Antibody Fv variants against a staphylococcal YpoC-like protein

Target, a YpoC-like domain-containing protein from Staphylococcus: MIDYKSQFLDLEHQLDALATKRLVGKPPSFELLDDYYHLLISYFKDINHISSIEALDDVHLIIKPFNLEERLTYILQRKHHYMGYQQMKTLKSELIKMHAAYRVRYEDDGAS

Starting Fv: VH: QVQLQESGPGLVKPSETLSLTCTVSGFSVSHYSFHWVRQAPGKGLEWLGVIWYDGSTKYNTPFTSRLTISVDTSKNQFSLKLSSVTAADTAVYYCARMRIDYFSHWGQGTLVTVSS VL: EIVLTQSPDFQSVTPKEKVTITCRASQSLDDYLHWYQQKPDQSPKLLIKHASTLESGIPSRFSGSGSGTDFTLTINSLEAEDAATYYCQQAWGGRITFGQGTKLEIK

Modelled complex:
């Protein structure tokens, strides 16, 4: 089982430390930004039970934020830029909130 | 249905500014990202740059000093200006829309010739 | 900048033959590599996305494979209408690059 929230927090702590030095979007941050992107995509795939993001048009997504395709387009192309990092954090937070709401509504009601 | 169509002068004099417009139908230019790609006669494809939905741009390295991409939301258009052109800028110019990381929609292309 | 190198630059082929075109990336792309077909005086047309996923409406004689740095486009039983120039493309590195192209002609 992957603890996504803990892994996001760890990467964010490292990237935020680089941000205080204005290094997010510079070479020292690139590997961490790639790791963040990979974690974000892995999380998105896991909560939707899909194996690939190119299947966006071919599958019914359980968790689909607004304007997802264009946001993913922006994110992939700008993941090595400060604004790309900010968009990744925004999407991560939306996915966490939407997934939690989905679980309350459809997965956690049988406990008695 | 998304359609992209390039328009502009087919002939531009050396040292002047090449100016093209891409008219978009089916999508609002203020919500999506759009690209310019060119192809010199008999040569390969060359990416020029992008304008993202937040208005920010990125230009391919050889063009950073000469290229401007902008949007006009009232006309649902985006445009390209390439300054100080030479014969090397003669090409077919395409506007295109990228989905995630591949080009899903292309305009028909417009030939621009740089000649005296 | 990620450089994409295609091979061959040009190939003259007989109908019904199997054709293989390669694209080598200067850095690992995982499967973020795409293929286009361009016929004379036409815009490029997407064939294969993410190394191996066939675009809707593309004939099944086209296929793609590979990951990392080495990618292959295959045409199984070439048809006359497949005479075109083929390009690979990536956007993983933040700047978009294309391979130099592979021109296929029918003998």
């Amino acid at each position: 089982m992957i603890d996504y929230k803990s892994q996001f927090l760890d990467l964010e702590h490292q990237l935020d430390a680089l941000a205080t030095k204005r290094l997010v979007g510079k070479p020292p941050s690139f590997e961490l930004l790639d790791d963040y992107y990979h974690l974000l995509i892995s999380y998105f795939k896991d909560i939707n039970h899909i194996s690939s993001i190119e299947a966006l048009d071919d599958v019914h997504l359980i968790i689909k934020p607004f304007n997802l395709e264009e946001r993913l387009t922006y994110i992939l192309q700008r993941k090595h830029h400060y604004m790309g990092y900010q968009q990744m954090k925004t999407l991560k937070s939306e996915l966490i909130k939407m997934h939690a709401a989905y679980r309350v509504r459809y997965e956690d009601d049988g406990a008695s | 249905q998304v359609q992209l169509q390039e328009s502009g002068p087919g002939l531009v004099k050396p040292s002047e500014t090449l100016s093209l417009t891409c008219t978009v139908s089916g999508f609002s230019v203020s919500h999506y990202s759009f690209h310019w790609v060119r192809q010199a006669p008999g040569k390969g494809l060359e990416w020029l740059g992008v304008i993202w939905y937040d208005g920010s741009t990125k230009y391919n390295t050889p063009f950073t000093s000469r290229l401007t991409i902008s949007v006009d939301t009232s006309k649902n258009q985006f445009s390209l200006k390439l300054s100080s052109v030479t014969a090397a800028d003669t090409a077919v110019y395409y506007c295109a829309r990228m989905r995630i990381d591949y080009f899903s929609h292309w305009g028909q292309g417009t030939l621009v010739t740089v000649s005296s | 900048e990620i450089v994409l190198t295609q091979s061959p630059d040009f190939q003259s082929v007989t109908p019904k033959e199997k054709v293989t075109i390669t694209c080598r990336a200067s850095q690992s792309l995982d499967d973020y590599l795409h293929w286009y077909q361009q016929k004379p005086d036409q815009s490029p047309k997407l064939l294969i996305k993410h190394a191996s996923t066939l675009e809707s409406g593309i004939p099944s004689r086209f296929s793609g494979s590979g990951s990392g740095t080495d990618f292959t486009l295959t045409i199984n039983s070439l048809e006359a209408e497949d005479a075109a120039t083929y390009y690979c493309q990536q956007a993983w590195g933040g700047r978009i690059t294309f391979g130099q192209g592979t021109k296929l002609e029918i003998k």

The site is mostly helical. It centres on target Glu69 to Lys79, a stretch that runs from two glutamates, through uncharged residues, to an arginine and a lysine. Target Tyr37, His38 and the region from Ile53 to Asp57 flank it.

Antibody residues are marked HC (heavy chain) or LC (light chain), and numbering is sequential along each chain. All structures and effects here come from computation, not laboratory measurement. Each candidate is compared with the current lead, initially the starting Fv.

1. With HC p.Ile100Val, predicted affinity decreases. The CDR-H3 isoleucine rests against target Glu69 and Leu72, and its backbone hydrogen-bonds to target Thr73. Valine cannot be placed reliably, but being one carbon shorter, it may fill this space less well. Isoleucine stays.

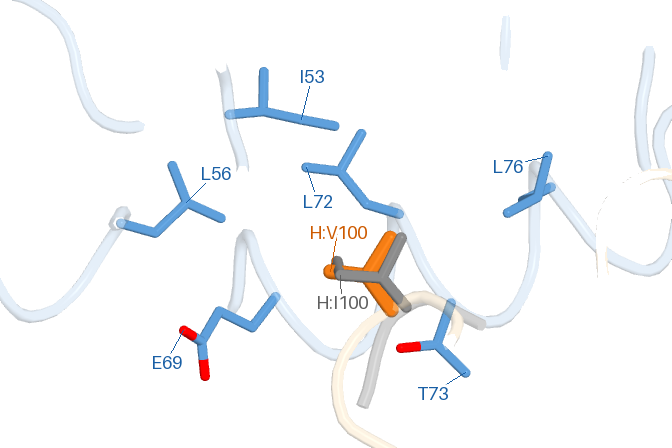
HC p.Ile100Val near target Glu69, Leu72 and Thr73, with the old side chain gray, the new one orange and target residues blue. In every panel, a dashed line is a polar contact in that particular model; only those that persist from model to model count as bonds in the text.

2. HC p.Tyr32Arg is predicted to bind more tightly and becomes the current lead. Both side chains lie against target Glu70 from CDR-H1, and HC Tyr53 gains a hydrogen bond to target Gln87. Arginine plausibly suits the acidic surroundings better, although no salt bridge appears.

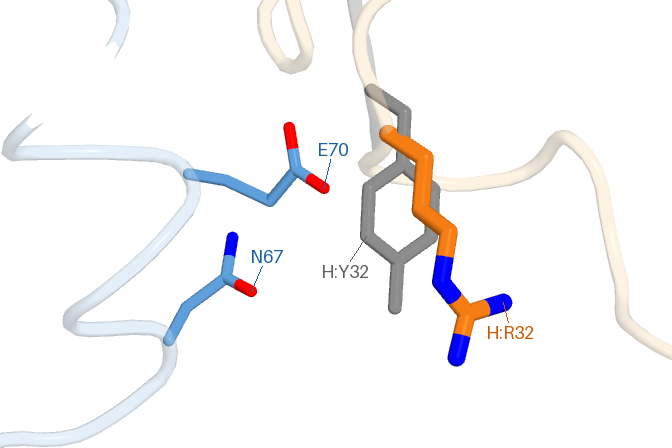
HC p.Tyr32Arg beside target Asn67 and Glu70.

3. HC p.Arg97Asn makes the modelled interaction much weaker and is dropped. In the current lead, this CDR-H3 arginine forms salt bridges with target Glu69 and Glu70. The asparagine's placement is uncertain, but a short, neutral amide cannot replace those charge pairs, which probably explains the loss.

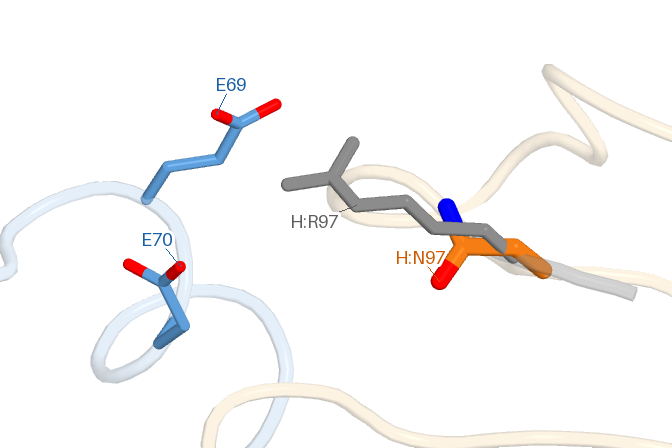
HC p.Arg97Asn with target Glu69 and Glu70.

4. The modelled interface improves with HC p.His31Gly, which is carried forward. The CDR-H1 histidine hydrogen-bonds to target Asn67 through its backbone, whereas glycine only grazes target Asn67 and Glu70. These contacts do not explain the gain, though less bulk or more backbone freedom might help the loop settle.

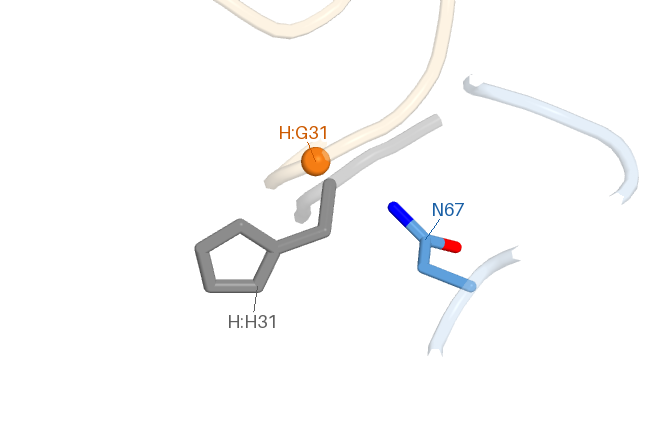
HC p.His31Gly next to target Asn67.

5. LC p.Trp92Glu is predicted to diminish binding sharply. The CDR-L3 tryptophan spreads across target Asp34, Tyr37, His38 and Lys79, with a backbone hydrogen bond to that lysine. Glutamate offers only a salt bridge to the same lysine. HC Asp54 gains contact with target Tyr74, but HC Met98, LC Asp30 and LC Tyr32 all lose contacts. A charge pair seems a poor substitute for a broad aromatic surface, and tryptophan is retained.

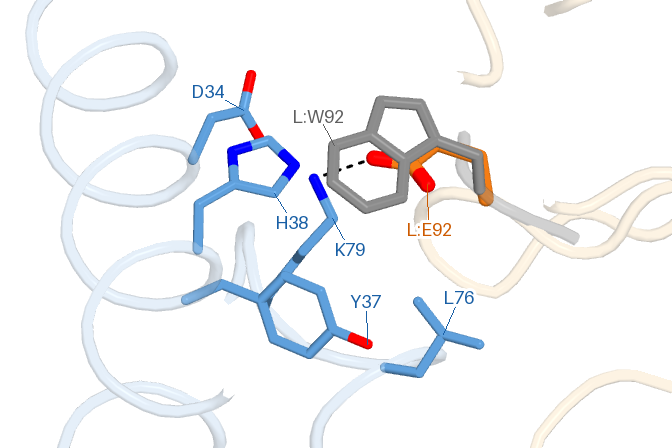
LC p.Trp92Glu among target Asp34, Tyr37, His38, Leu76 and Lys79.

6. The framework mutation LC p.Lys49Tyr greatly lowers predicted affinity and is set aside. Either residue leans on target Glu54. Meanwhile, LC His50 picks up target Ile53, and LC Tyr32 loses target Leu76. Removing a positive charge beside a glutamate may be costly, or the ring may disturb its neighbours.

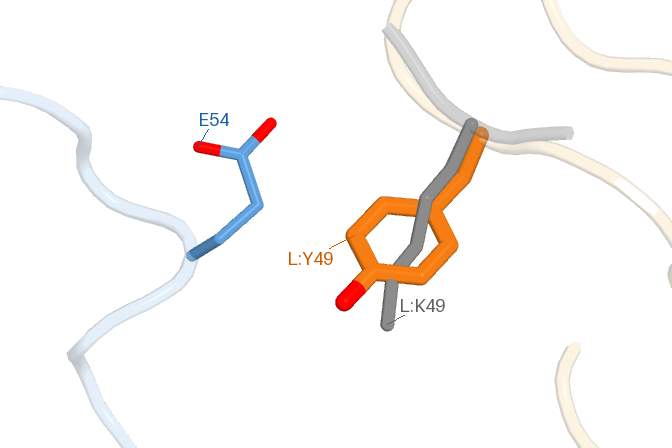
LC p.Lys49Tyr beside target Glu54.

7. The HC p.Gly31Tyr candidate is predicted to bind far more weakly. Tyrosine makes the backbone hydrogen bond to target Asn67 that histidine made, but LC Tyr32 loses its packing against target Leu76, as does LC Trp92 against target Asp34. Both ring-bearing residues trail glycine, suggesting that bulk here unsettles the wider fit. Glycine stays.

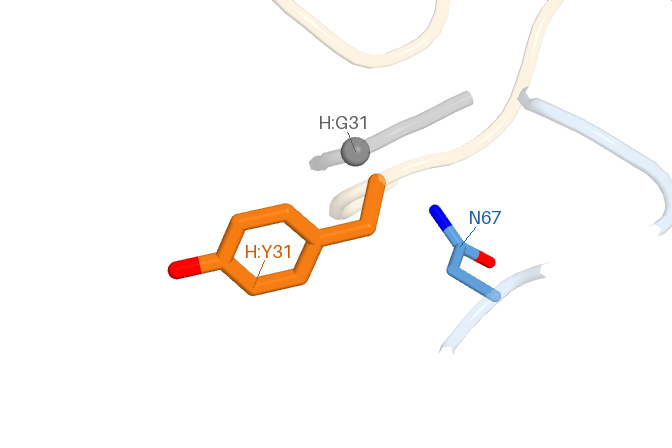
HC p.Gly31Tyr next to target Asn67.

8. With HC p.Tyr102Gly, the modelled interface deteriorates. The tyrosine only brushes target Glu54, and glycine makes no lasting contact, yet CDR-H3 contacts shift. HC Ile100 trades target Glu69 for Ile53 and Leu76, and HC Asp101 meets target Glu54. HC Arg97 loses its salt bridge to target Glu69, and HC Met98 leaves target Thr73. The tyrosine, which is kept, may brace the loop.

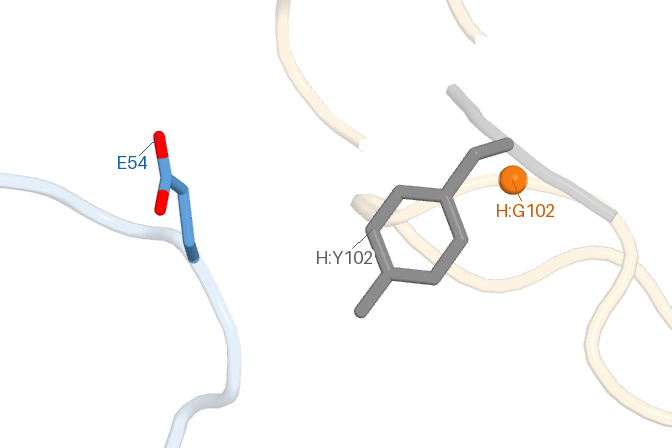
HC p.Tyr102Gly with target Glu54.

9. HC p.Lys58Asp is predicted to boost binding and joins the current lead. The CDR-H2 lysine has no stable partner on the target, whereas aspartate forms a salt bridge with target Arg78. The backbone of HC Thr57 also gains a hydrogen bond to that arginine, and HC Trp52 exchanges packing on target Arg78 for Thr73. Matching the local charge apparently outweighs the loss, in this model, of the bridge from HC Arg97 to target Glu69.

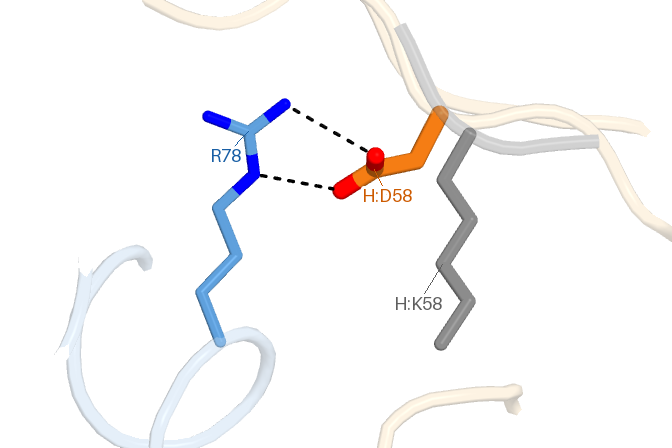
HC p.Lys58Asp beside target Arg78.

10. HC p.Arg32His leaves predicted affinity about the same, so arginine stays. Histidine sits against target Glu70 just as arginine does. Since histidine is usually mostly neutral, a full positive charge may not be what sets these two apart from tyrosine.

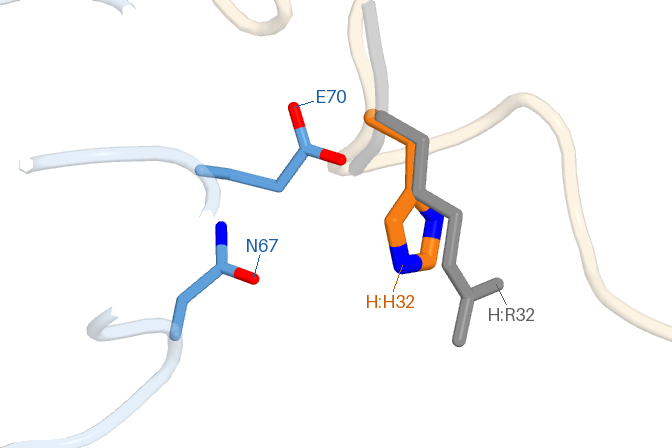
HC p.Arg32His near target Asn67 and Glu70.

11. The modelled interaction holds steady with HC p.Ser33Asn, which is not adopted. The CDR-H1 serine already hydrogen-bonds to target Glu70 through both backbone and side chain. Asparagine keeps those bonds, adding packing and a bond to the glutamate's backbone, while HC Arg99 gains packing against target Asp57. The cost of burying a larger polar group may cancel the additions.

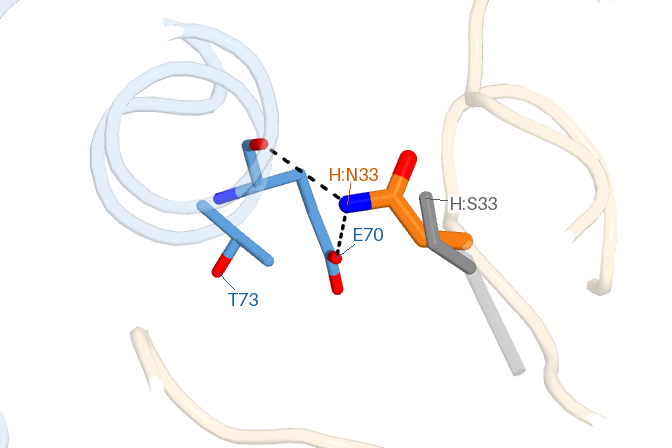
HC p.Ser33Asn with target Glu70 and Thr73.

12. Predicted affinity falls with HC p.Ile100Asn. In the current lead, isoleucine nestles against target Leu56, Glu69 and Leu72. Asparagine keeps the backbone bond to target Thr73 but packs against target Ile53 instead, and HC Trp52 regains target Arg78. A polar amide probably suits the leucine-lined patch poorly, and the mutation is dropped.

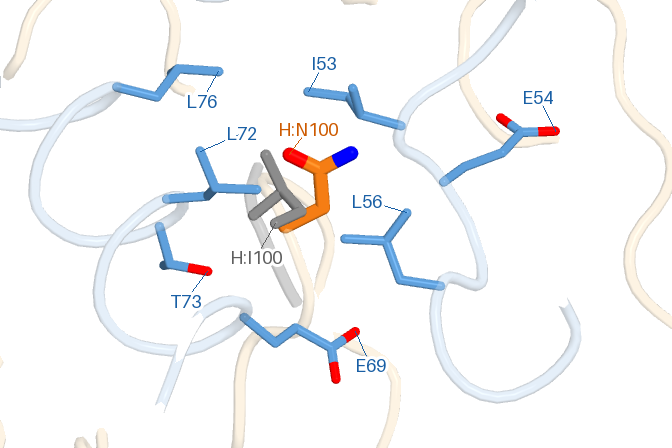
HC p.Ile100Asn among target Ile53, Leu56, Glu69, Leu72 and Thr73.

13. HC p.Ile100Gly causes the modelled interface to deteriorate severely. Again the backbone bond to target Thr73 survives and HC Trp52 regains target Arg78, but all of the isoleucine's packing disappears. Together with valine and asparagine, this points to a need for enough hydrophobic bulk. The current lead is unchanged.

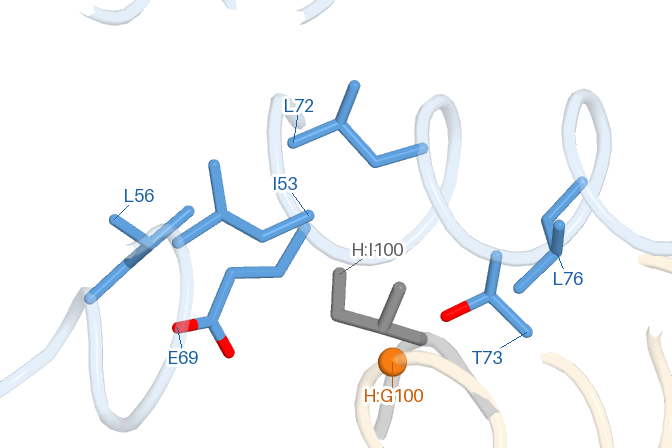
HC p.Ile100Gly near target Leu56, Glu69, Leu72 and Thr73.

14. With HC p.Asp101Ser, the modelled interaction gets stronger, and this candidate becomes the current lead. The CDR-H3 aspartate presses against target Leu76, while serine only skims it. LC Tyr32 also gains a hydrogen bond to target Tyr37. Taking a carboxylate away from a hydrophobic surface is a likely reason for the gain.

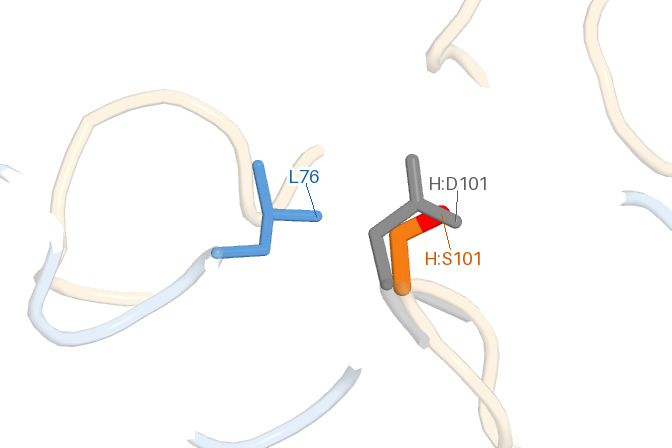
HC p.Asp101Ser beside target Leu76.

15. LC p.His50Arg makes little difference to predicted binding and is not kept. Arginine preserves the CDR-L2 histidine's packing against target Glu54 and adds a salt bridge, but LC Thr53 loses its hydrogen bond to that glutamate. One polar interaction seems simply to replace another.

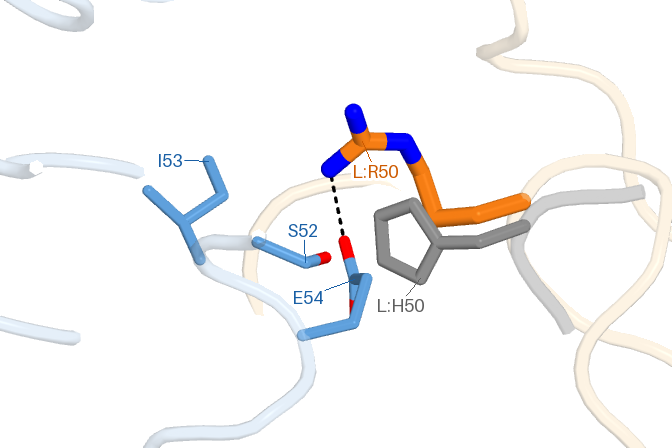
LC p.His50Arg with target Ser52, Ile53 and Glu54.

16. For LC p.His50Lys, predicted affinity is essentially unchanged. Lysine lies against target Glu54 as histidine does, without a salt bridge. Extra positive charge appears to offer little here, and histidine remains.

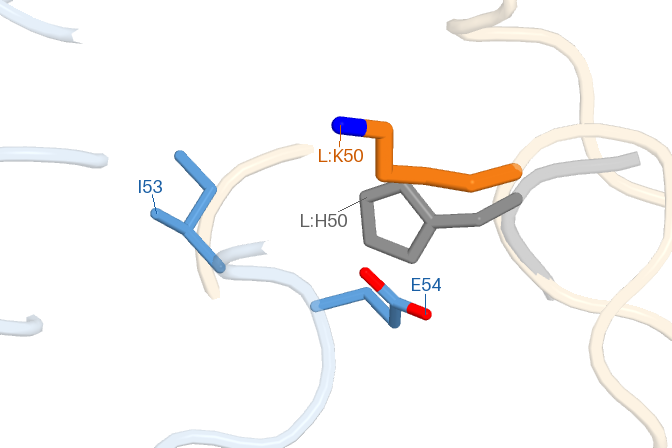
LC p.His50Lys near target Ile53 and Glu54.

The best design overall is candidate 14, which carries HC p.His31Gly, p.Tyr32Arg, p.Lys58Asp and p.Asp101Ser with an unchanged LC. It is predicted to bind far more tightly than the starting Fv, and its interface is modelled with confidence.

Final Fv: VH: QVQLQESGPGLVKPSETLSLTCTVSGFSVSGRSFHWVRQAPGKGLEWLGVIWYDGSTDYNTPFTSRLTISVDTSKNQFSLKLSSVTAADTAVYYCARMRISYFSHWGQGTLVTVSS VL: EIVLTQSPDFQSVTPKEKVTITCRASQSLDDYLHWYQQKPDQSPKLLIKHASTLESGIPSRFSGSGSGTDFTLTINSLEAEDAATYYCQQAWGGRITFGQGTKLEIK

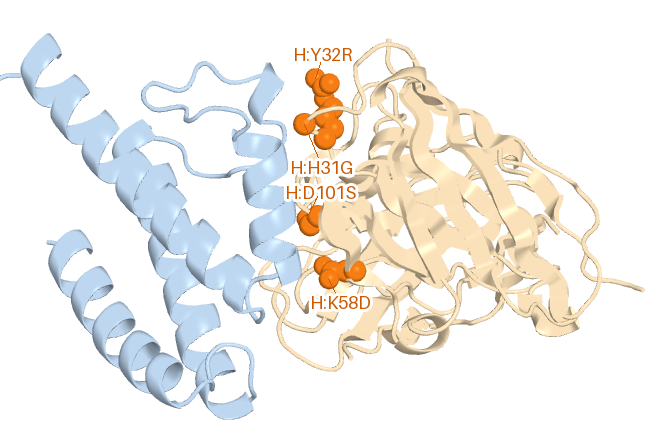
The final complex, with the target pale blue, the Fv pale orange and side chains that differ from the start as orange spheres.

Against this target, the predictions favor matching charge at both ends of the central helix. HC Arg97 and Arg99 pair with the acidic patch of target Asp57, Glu69 and Glu70, while HC Asp58 pairs with target Arg78. For packing, they favor hydrophobic HC Ile100 against target Leu72, and aromatic LC Trp92 across target Tyr37, His38 and Lys79. HC Trp52 and Tyr53 add aromatic contact around target Tyr74, though neither is varied here.

Around these anchors, the models prefer glycine at HC 31, arginine or histidine at HC 32, a small neutral serine at HC 101, tyrosine at HC 102 and lysine at LC 49. They disfavor rings at HC 31, a smaller or polar residue at HC 100, a carboxylate at HC 101, and giving up the charge of HC Arg97 or the ring of LC Trp92. Extra polar contacts from HC 33 or LC 50, to target glutamates that are already engaged, bring no clear predicted gain.